Interviewer: A lone tryptophan sits on a helix at this site on an Escherichia coli LysR family transcriptional regulator. The binder is an antibody Fv, numbered sequentially along each chain.

Target: MMKIEPSILPSLAWFALIVRAGSFSIAASEMGITRAALSQNLKSLEERLNTKLIYRTTRNMSLTEEGQRLYEVLVSALGQIDDAL

Starting design: VH: DVQLQESGPSLVKPSQTLSLTCSVTGDSVGSRYWSWIRKFPGNRLEYMGYVSNTGDSYYNPSLKSRISITRDTSKNQYYLDLNSVTTEDTATYYCANNAMVYWGQGTLVTVSA VL: DIVLTQSPATLSVTPGNSVSLSCRASQSVEDDLHWYQQKSHESPRLLIKFATTLVSGIPSRFSGSGSGTDFTLSINSVETEDFGMYFCQQSDGETVTFGGGTKLEIK

Predicted starting complex, target first:
């Protein structure tokens, strides 16, 4: 969208990586950061969007309705960028 | 091959600011998270904090009022500033990536009158 | 903060023998426990990530086990280059913390 601030784009990409990995530990390992840092980044993104994207209630993570909708858009958008490159 | 190297003074007087630079080669500072860790005499390691790939920083709560970690992507460097040091801040300071797979060689900083 | 307690503080071993090093967390860190080796005048070297995963390039005589609060680093048939300090580290909590270390020395 035309109103997206560029500074949020890295956090959106990380959200997509977390969802694809299905695990904070796996995503953190792939990104070369600690699990603590990954969780802090997700919290920051959720605060900026004023919405919850991922529930982390047990060992499994699950997406909120908003999180699932955002992920589907991100996968499509990143795919279009890959095709253009 | 990511390489990190610390630089800065080896001696700092009490109440001054300890300032260190980490120079990174083989990767872009702007693309990753970067950490500072220190090892005290007696082999105790303390994680100090990191700067993120967006330039935001997170600090160990024990240091929060005194620490600043910043970066300069044009120089491919990131920095540690620790204010109001005492002799208890004498340690070997390491830069490392956030996951602590790649470490600098470490630099001993002595705080002494 | 999550406290990591390593034991023993010093472990003397004859090369060729096997050893186990202990790390206990003050609360569960699940599998977010990592092991480092640090020899004199060197930087820490990551050996085991996520409790059990051997890092590429680390000799297979190193292995890790445990989860939750109790973790073990095992070294089968210790070699002379293995002597030095060993640290555990967790990053599950809000702040990364390290154990106090175990010194592995020649008997």
């Amino acid at each position: 969208m035309m109103k997206i601030e560029p500074s949020i784009l890295p956090s959106l990409a990380w959200f997509a990586l977390i969802v694809r990995a299905g695990s904070f530990s796996i995503a953190a390992s792939e990104m070369g950061i600690t699990r603590a840092a990954l969780s802090q980044n997700l919290k920051s993104l959720e605060e900026r969007l004023n919405t919850k994207l991922i529930y982390r209630t047990t060992r499994n993570m699950s997406l909120t309705e908003e999180g699932q909708r955002l992920y589907e858009v991100l996968v499509s958008a990143l795919g279009q960028i890959d095709d253009a490159l | 091959d990511v390489q990190l190297q610390e630089s800065g003074p080896s001696l700092v007087k009490p109440s001054q600011t300890l300032s260190l630079t980490c120079s990174v080669t083989g990767d872009s500072v702007g693309s990753r998270y970067w950490s500072w860790i220190r090892k005290f005499p007696g082999n105790r390691l303390e994680y100090m904090g990191y700067v993120s790939n967006t330039g935001d920083s997170y600090y160990n709560p024990s240091l929060k009022s005194r620490i600043s970690i910043t970066r300069d992507t044009s120089k491919n460097q990131y920095y540690l500033d620790l204010n109001s040091v005492t002799t208890e801040d004498t340690a070997t300071y390491y830069c490392a990536n956030n996951a602590m797979v790649y470490w600098g060689q470490g630099t001993l900083v002595t705080v002494s009158a | 903060d999550i406290v990591l307690t390593q034991s023993p503080a010093t472990l003397s071993v004859t090369p060729g023998n096997s050893v186990s090093l202990s790390c206990r967390a003050s609360q569960s860190v699940e599998d977010d426990l990592h092991w480092y080796q640090q020899k004199s005048h060197e930087s820490p070297r990551l050996l085991i990530k996520f409790a059990t995963t051997l890092v590429s390039g680390i000799p297979s005589r190193f292995s890790g086990s445990g989860s939750g609060t109790d973790f073990t680093l095992s070294i089968n048939s210790v070699e002379t280059e293995d002597f030095g300090m060993y640290f555990c580290q967790q990053s599950d909590g809000e702040t990364v913390t390290f154990g106090g270390g175990t010194k592995l020395e020649i008997k």

Designer: Every structure and outcome here is computed, and none is an experimental measurement.

Interviewer: What is the expected outcome of light-chain G93N?

Designer: Probably unchanged binding, so the start remains the baseline. In CDR-L3, Gly93 grazes target Ala36. Asn93 makes a backbone hydrogen bond with it, and light-chain Glu94 gains a salt bridge to target Lys43, without evident benefit.

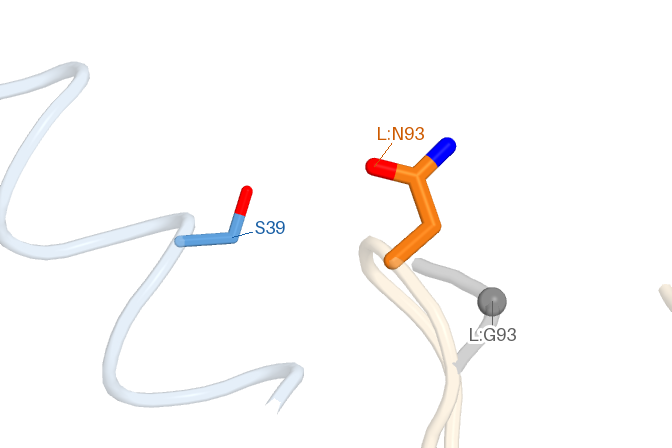
Light-chain G93N near target Ser39, with the old binder overlaid on the new pose: old residue gray, new orange, target blue. Throughout, dashed lines are the polar contacts of just the one model drawn; the text counts only contacts that most of the models share.

Interviewer: Would light-chain S91L be preferred over the baseline?

Designer: No, the baseline is predicted to bind better. Ser91 in CDR-L3 rests against target Thr34 and shares a backbone hydrogen bond with target Ala36. Leucine yields no reliable pose and may be too bulky.

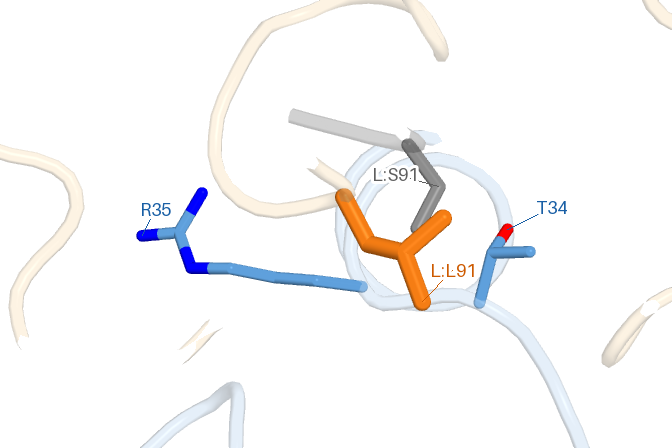
Light-chain S91L beside target Thr34 and Arg35.

Interviewer: Does light-chain D92V raise, lower or preserve binding?

Designer: It preserves predicted binding, and the baseline stays. Valine's placement is uncertain, but it cannot keep this CDR-L3 aspartate's salt bridge to target Arg35, suggesting that bridge is dispensable.

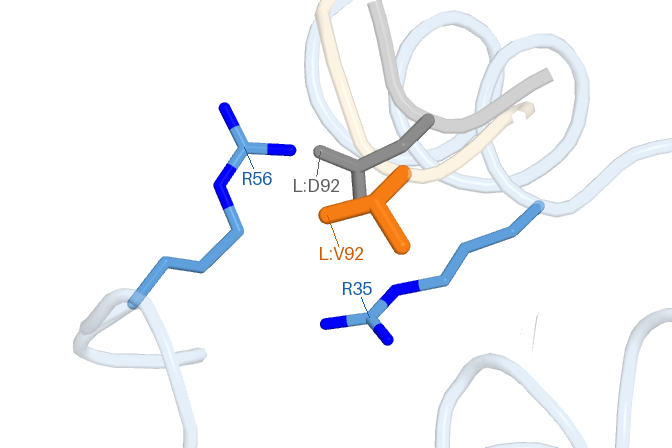
Light-chain D92V with target Arg35 and Arg56.

Interviewer: How does heavy-chain Y50Q/N97H/M100S affect recognition?

Designer: Predicted recognition suffers. Tyr50 in CDR-H2 lies against target Ala37 and hydrogen-bonds to target Gln40, while CDR-H3's Asn97 and Met100 only brush target Gly32 and Thr34. Losing the ring may matter, but the new contacts are unresolved and the swaps come together.

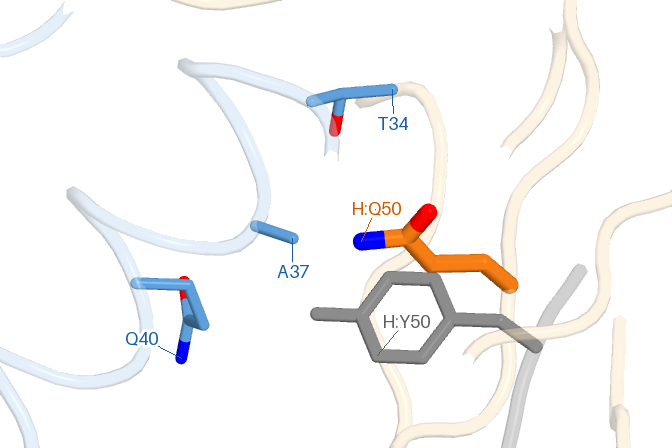
Heavy-chain Y50Q with target Thr34, Ala37 and Gln40.

Interviewer: What is expected from heavy-chain Y33K with light-chain F50W/G93Y?

Designer: Probably diminished binding, with no dependable pose. Tyr33 in CDR-H1 covers target Trp14, Ile33 and Ala37, and Phe50 in CDR-L2 meets target Ser25 and Ser29. Lysine may suit the hydrophobic patch poorly, though the added bulk at light-chain 50 and 93 could also interfere.

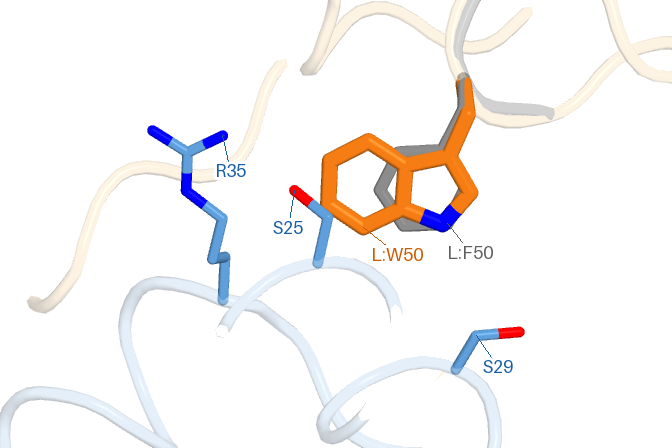
Light-chain F50W overlaid on the earlier pose, with target Ser25, Ser29 and Arg35.

Interviewer: Would heavy-chain N53D/Y58D with light-chain T53E be preferred?

Designer: No, neither design is predicted to bind better, so the baseline holds. In CDR-H2, Asn53 touches target Trp14 and Tyr58 touches target Gln40; light-chain Thr53 has no steady partner. The acids seem tolerated together, though where they settle is unclear.

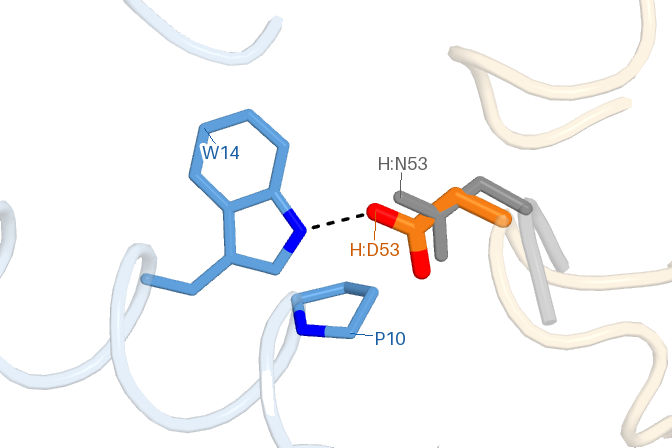
Heavy-chain N53D beside target Pro10 and Trp14.

Interviewer: Does heavy-chain A99P raise, lower or preserve binding?

Designer: It lowers predicted binding. Ala99 in CDR-H3 nestles against target Gly32 and Ile33, hydrogen-bonding backbone to backbone with the glycine. Proline cannot be placed reliably, but its rigid ring and missing amide hydrogen could disrupt that pairing.

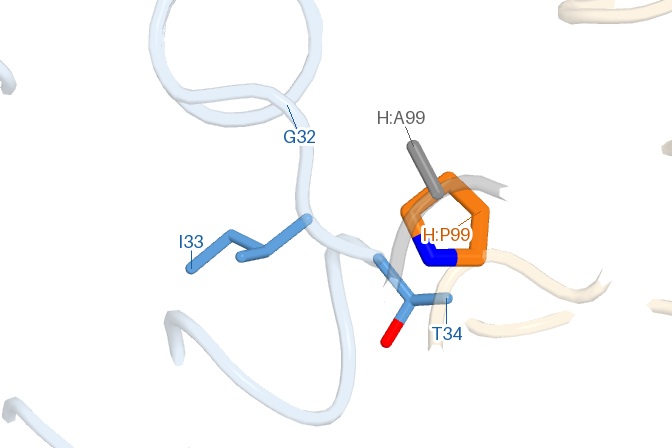
Heavy-chain A99P with target Gly32, Ile33 and Thr34.

Interviewer: Help me understand the effect of heavy-chain Y58L/N98W with light-chain F50Y.

Designer: Modelled recognition suffers. Asn98 in CDR-H3 touches target Ile33 and hydrogen-bonds to both backbone and side chain of target Thr34. Tryptophan is unlikely to reproduce that, but the pose is uncertain, and the other swaps may disturb contacts with target Gln40, Ser25 and Ser29.

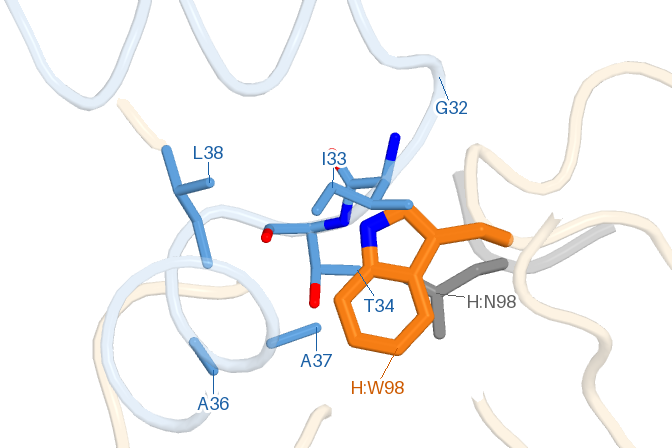
Heavy-chain N98W overlaid on the earlier pose, near target Gly32, Ile33, Thr34 and Ala37.

Interviewer: What is the expected outcome of heavy-chain S31R/N98D with light-chain D92Y?

Designer: Probably diminished binding. Heavy-chain Ser31 has no stable contact, whereas heavy-chain Asn98 bonds to target Thr34 and light-chain Asp92 pairs with target Arg35. No clear pose emerges. Since valine is tolerated at light-chain 92, losing the salt bridge alone seems an unlikely explanation.

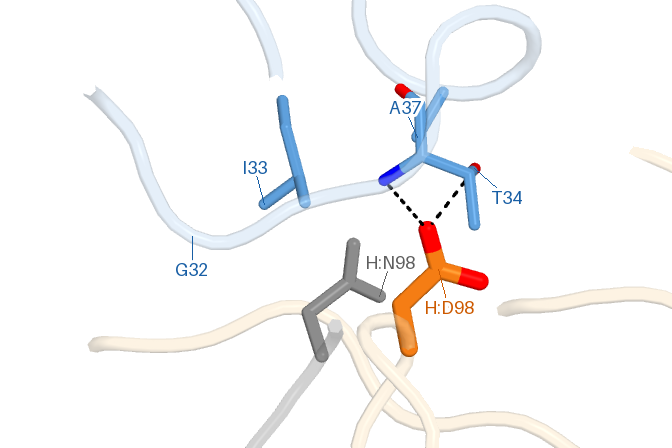
Heavy-chain N98D with target Gly32, Ile33, Thr34 and Ala37.

Interviewer: Would heavy-chain Y50S be preferred over the baseline?

Designer: No, the baseline is expected to bind better. Serine's contacts are unresolved, but it is probably too short to both cover target Ala37 and reach target Gln40 as tyrosine does.

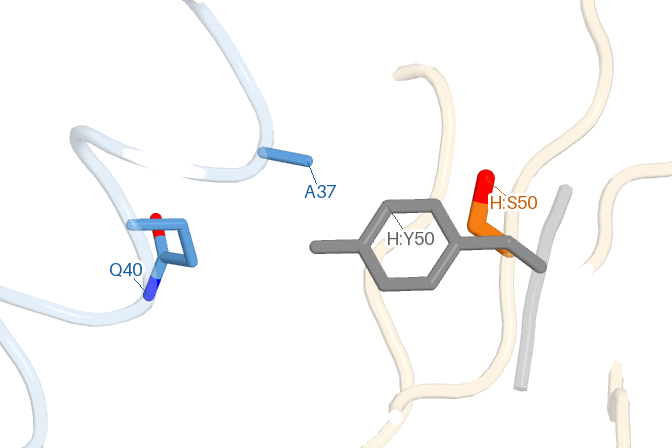
Heavy-chain Y50S beside target Ala37 and Gln40.

Interviewer: Does heavy-chain Y50L/N53M/A99N raise, lower or preserve binding?

Designer: It lowers computed binding. The original residues meet target Ala37 and Gln40, Trp14, and the Gly32 loop, respectively, and their replacements have no trustworthy placement. Earlier single swaps make heavy-chain 50 and 99 plausible culprits.

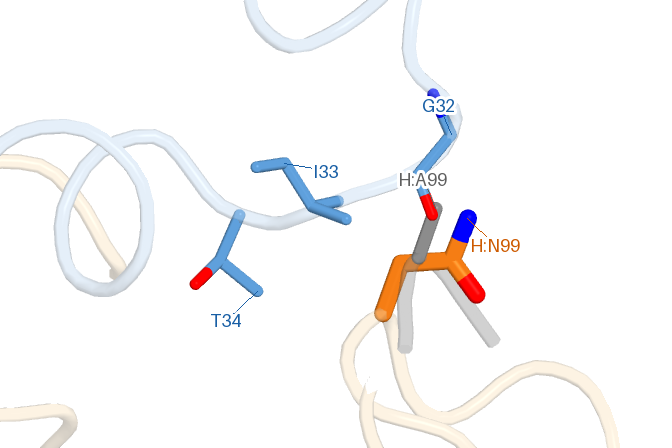
Heavy-chain A99N with target Gly32, Ile33 and Thr34.

Interviewer: I wonder how heavy-chain S31E/Y33M/N53F affects recognition.

Designer: Predicted recognition improves greatly, and this becomes the baseline. Where Asn53 meets only target Trp14, Phe53 spreads across target Pro10, Ser11 and Trp14. Met33 keeps tyrosine's contacts with target Trp14 and Ile33, trading Ala37 for Asn41. Target Asn41 also gains hydrogen bonds with heavy-chain Tyr50 and Ser52, and contact with heavy-chain Tyr58. Glu31, like the serine it replaces, finds no steady partner.

An aromatic ring and a flexible hydrophobic side chain plausibly fit more closely around the tryptophan, although this trial cannot credit any one swap.

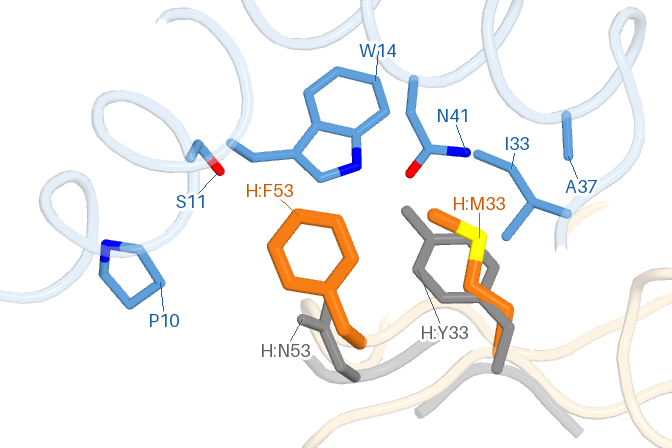
Heavy-chain Y33M/N53F with target Pro10, Ser11, Trp14, Ile33, Ala37 and Asn41.

Interviewer: What is expected from heavy-chain M33L/F53V with light-chain S91T?

Designer: Probably greatly diminished binding, with no reliable pose predicted. Shorter, branched side chains may lose the reach of Met33 and Phe53 around target Trp14. Threonine's extra methyl could also crowd target Thr34.

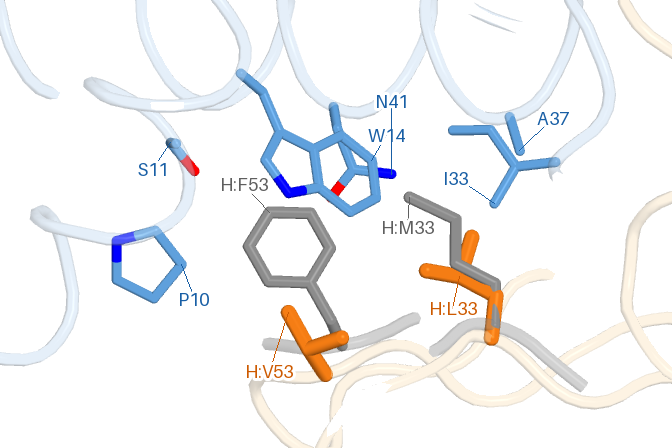
Heavy-chain M33L/F53V with target Pro10, Ser11, Trp14, Ile33, Ala37 and Asn41.

Interviewer: Would light-chain S91N be preferred?

Designer: No, the baseline is predicted to bind far better. Asparagine's position is uncertain. With both polar and hydrophobic replacements faring worse, serine's small size may be what suits the space by target Thr34 and Ala36.

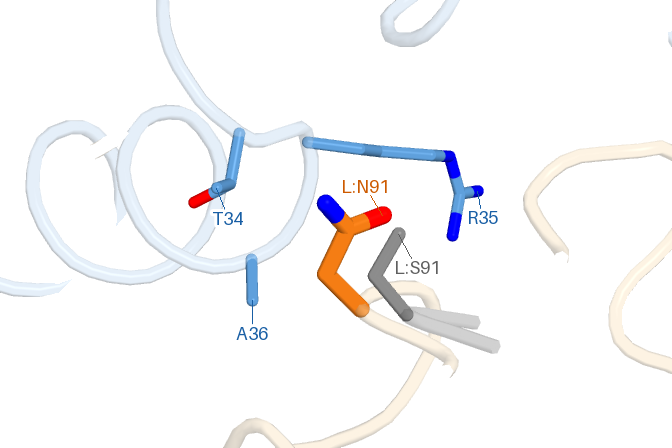
Light-chain S91N beside target Thr34, Arg35 and Ala36.

Interviewer: Does heavy-chain A99L raise, lower or preserve binding?

Designer: It lowers modelled binding. Leucine still touches target Gly32 and Ile33, but the backbone hydrogen bond disappears. Heavy-chain Met33 loses target Asn41, heavy-chain Phe53 loses target Ser11, and light-chain Lys49 loses a hydrogen bond to target Ser29. Extra bulk here may shift the wider interface.

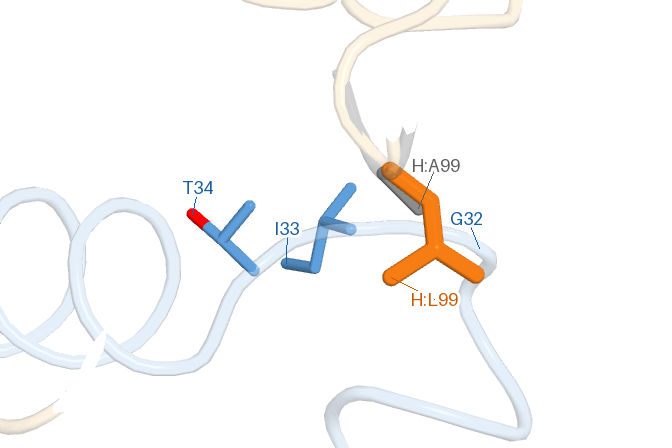
Heavy-chain A99L with target Gly32, Ile33 and Thr34.

Interviewer: How does heavy-chain N98D alone affect recognition?

Designer: Predicted recognition suffers severely. Asn98 lies against target Ile33 and hydrogen-bonds to the backbone of target Thr34. Aspartate gives no settled pose. It is similar in size, so its charge or its missing hydrogen-bond donor is the likely trouble.

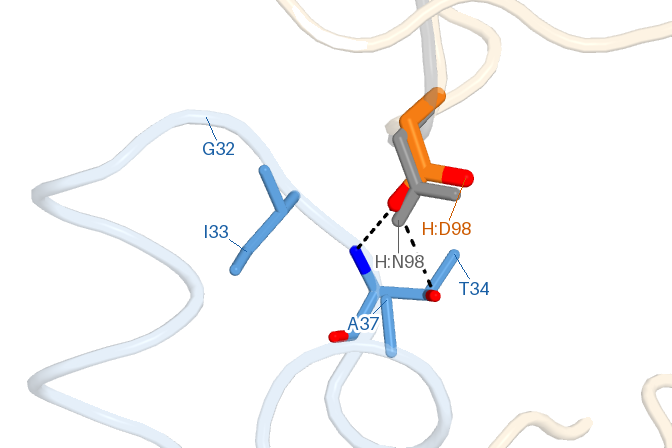
Heavy-chain N98D beside target Gly32, Ile33, Thr34 and Ala37.

Interviewer: What is the expected outcome of light-chain D92L?

Designer: Probably improved binding, and the swap joins the baseline. The salt bridge to target Arg35 gives way to glancing contacts with target Arg35 and Ala36, which do not explain the gain.

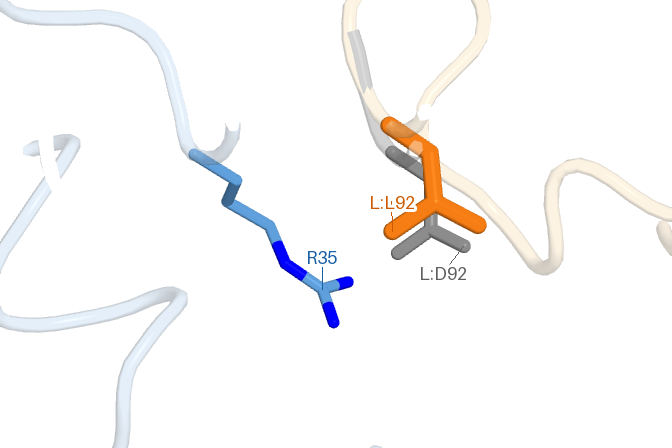
Light-chain D92L beside target Arg35.

Interviewer: Would adding light-chain G93N be preferred over this baseline?

Designer: Yes, it is predicted to bind better and is kept. Like glycine, asparagine only skims target Ala36, so the contacts offer no explanation. The same swap is neutral in the starting design, suggesting its effect depends on the surrounding sequence.

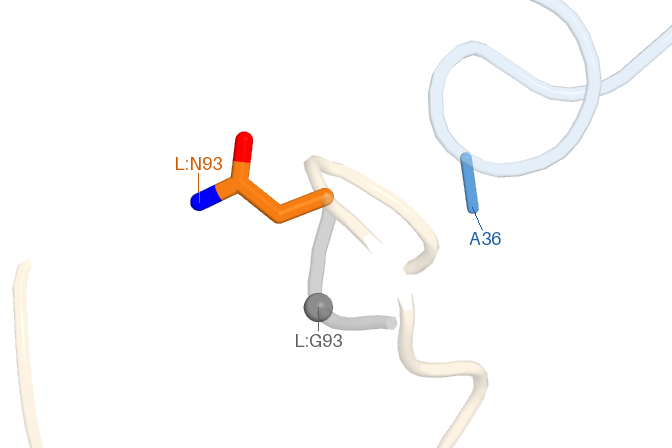
Light-chain G93N beside target Ala36.

Interviewer: Which design is best overall?

Designer: The one carrying heavy-chain S31E/Y33M/N53F and light-chain D92L/G93N. It is predicted to bind far better than the start, with a confidently modelled interface.

Final design: VH: DVQLQESGPSLVKPSQTLSLTCSVTGDSVGERMWSWIRKFPGNRLEYMGYVSFTGDSYYNPSLKSRISITRDTSKNQYYLDLNSVTTEDTATYYCANNAMVYWGQGTLVTVSA VL: DIVLTQSPATLSVTPGNSVSLSCRASQSVEDDLHWYQQKSHESPRLLIKFATTLVSGIPSRFSGSGSGTDFTLSINSVETEDFGMYFCQQSLNETVTFGGGTKLEIK

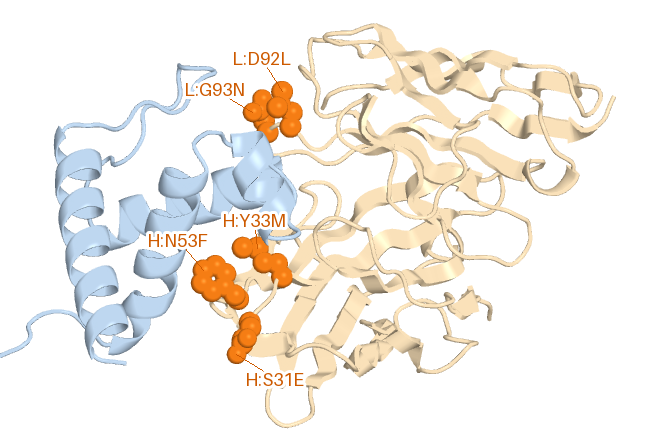
The whole final complex, target pale blue and binder pale orange, with side chains that differ from the start as orange spheres.

Interviewer: What does this target want from a binder?

Designer: The predictions favor hydrophobic cover around target Trp14, supplied jointly by heavy-chain Met33 and Phe53. Nearby, they favor tyrosine at heavy-chain 50, with its ring on target Ala37 and hydrogen bonds to target Gln40 and Asn41, supported by heavy-chain Ser52 and Tyr58.

From target Gly32 to Ala36, they favor compact residues that bond to the backbone: a neutral amide at heavy-chain 98, alanine at heavy-chain 99 and serine at light-chain 91. Light-chain Glu30 and Asp31 pair with target Arg35 and Arg59 in the final model, though no trial varies them. Light-chain 92 needs no acid, and leucine there with asparagine at 93 is preferred in the final setting.

The predictions argue against enlarging light-chain Ser91, putting proline or bulk at heavy-chain 99, placing an acid at heavy-chain 98, or trimming heavy-chain Tyr50 to a small side chain.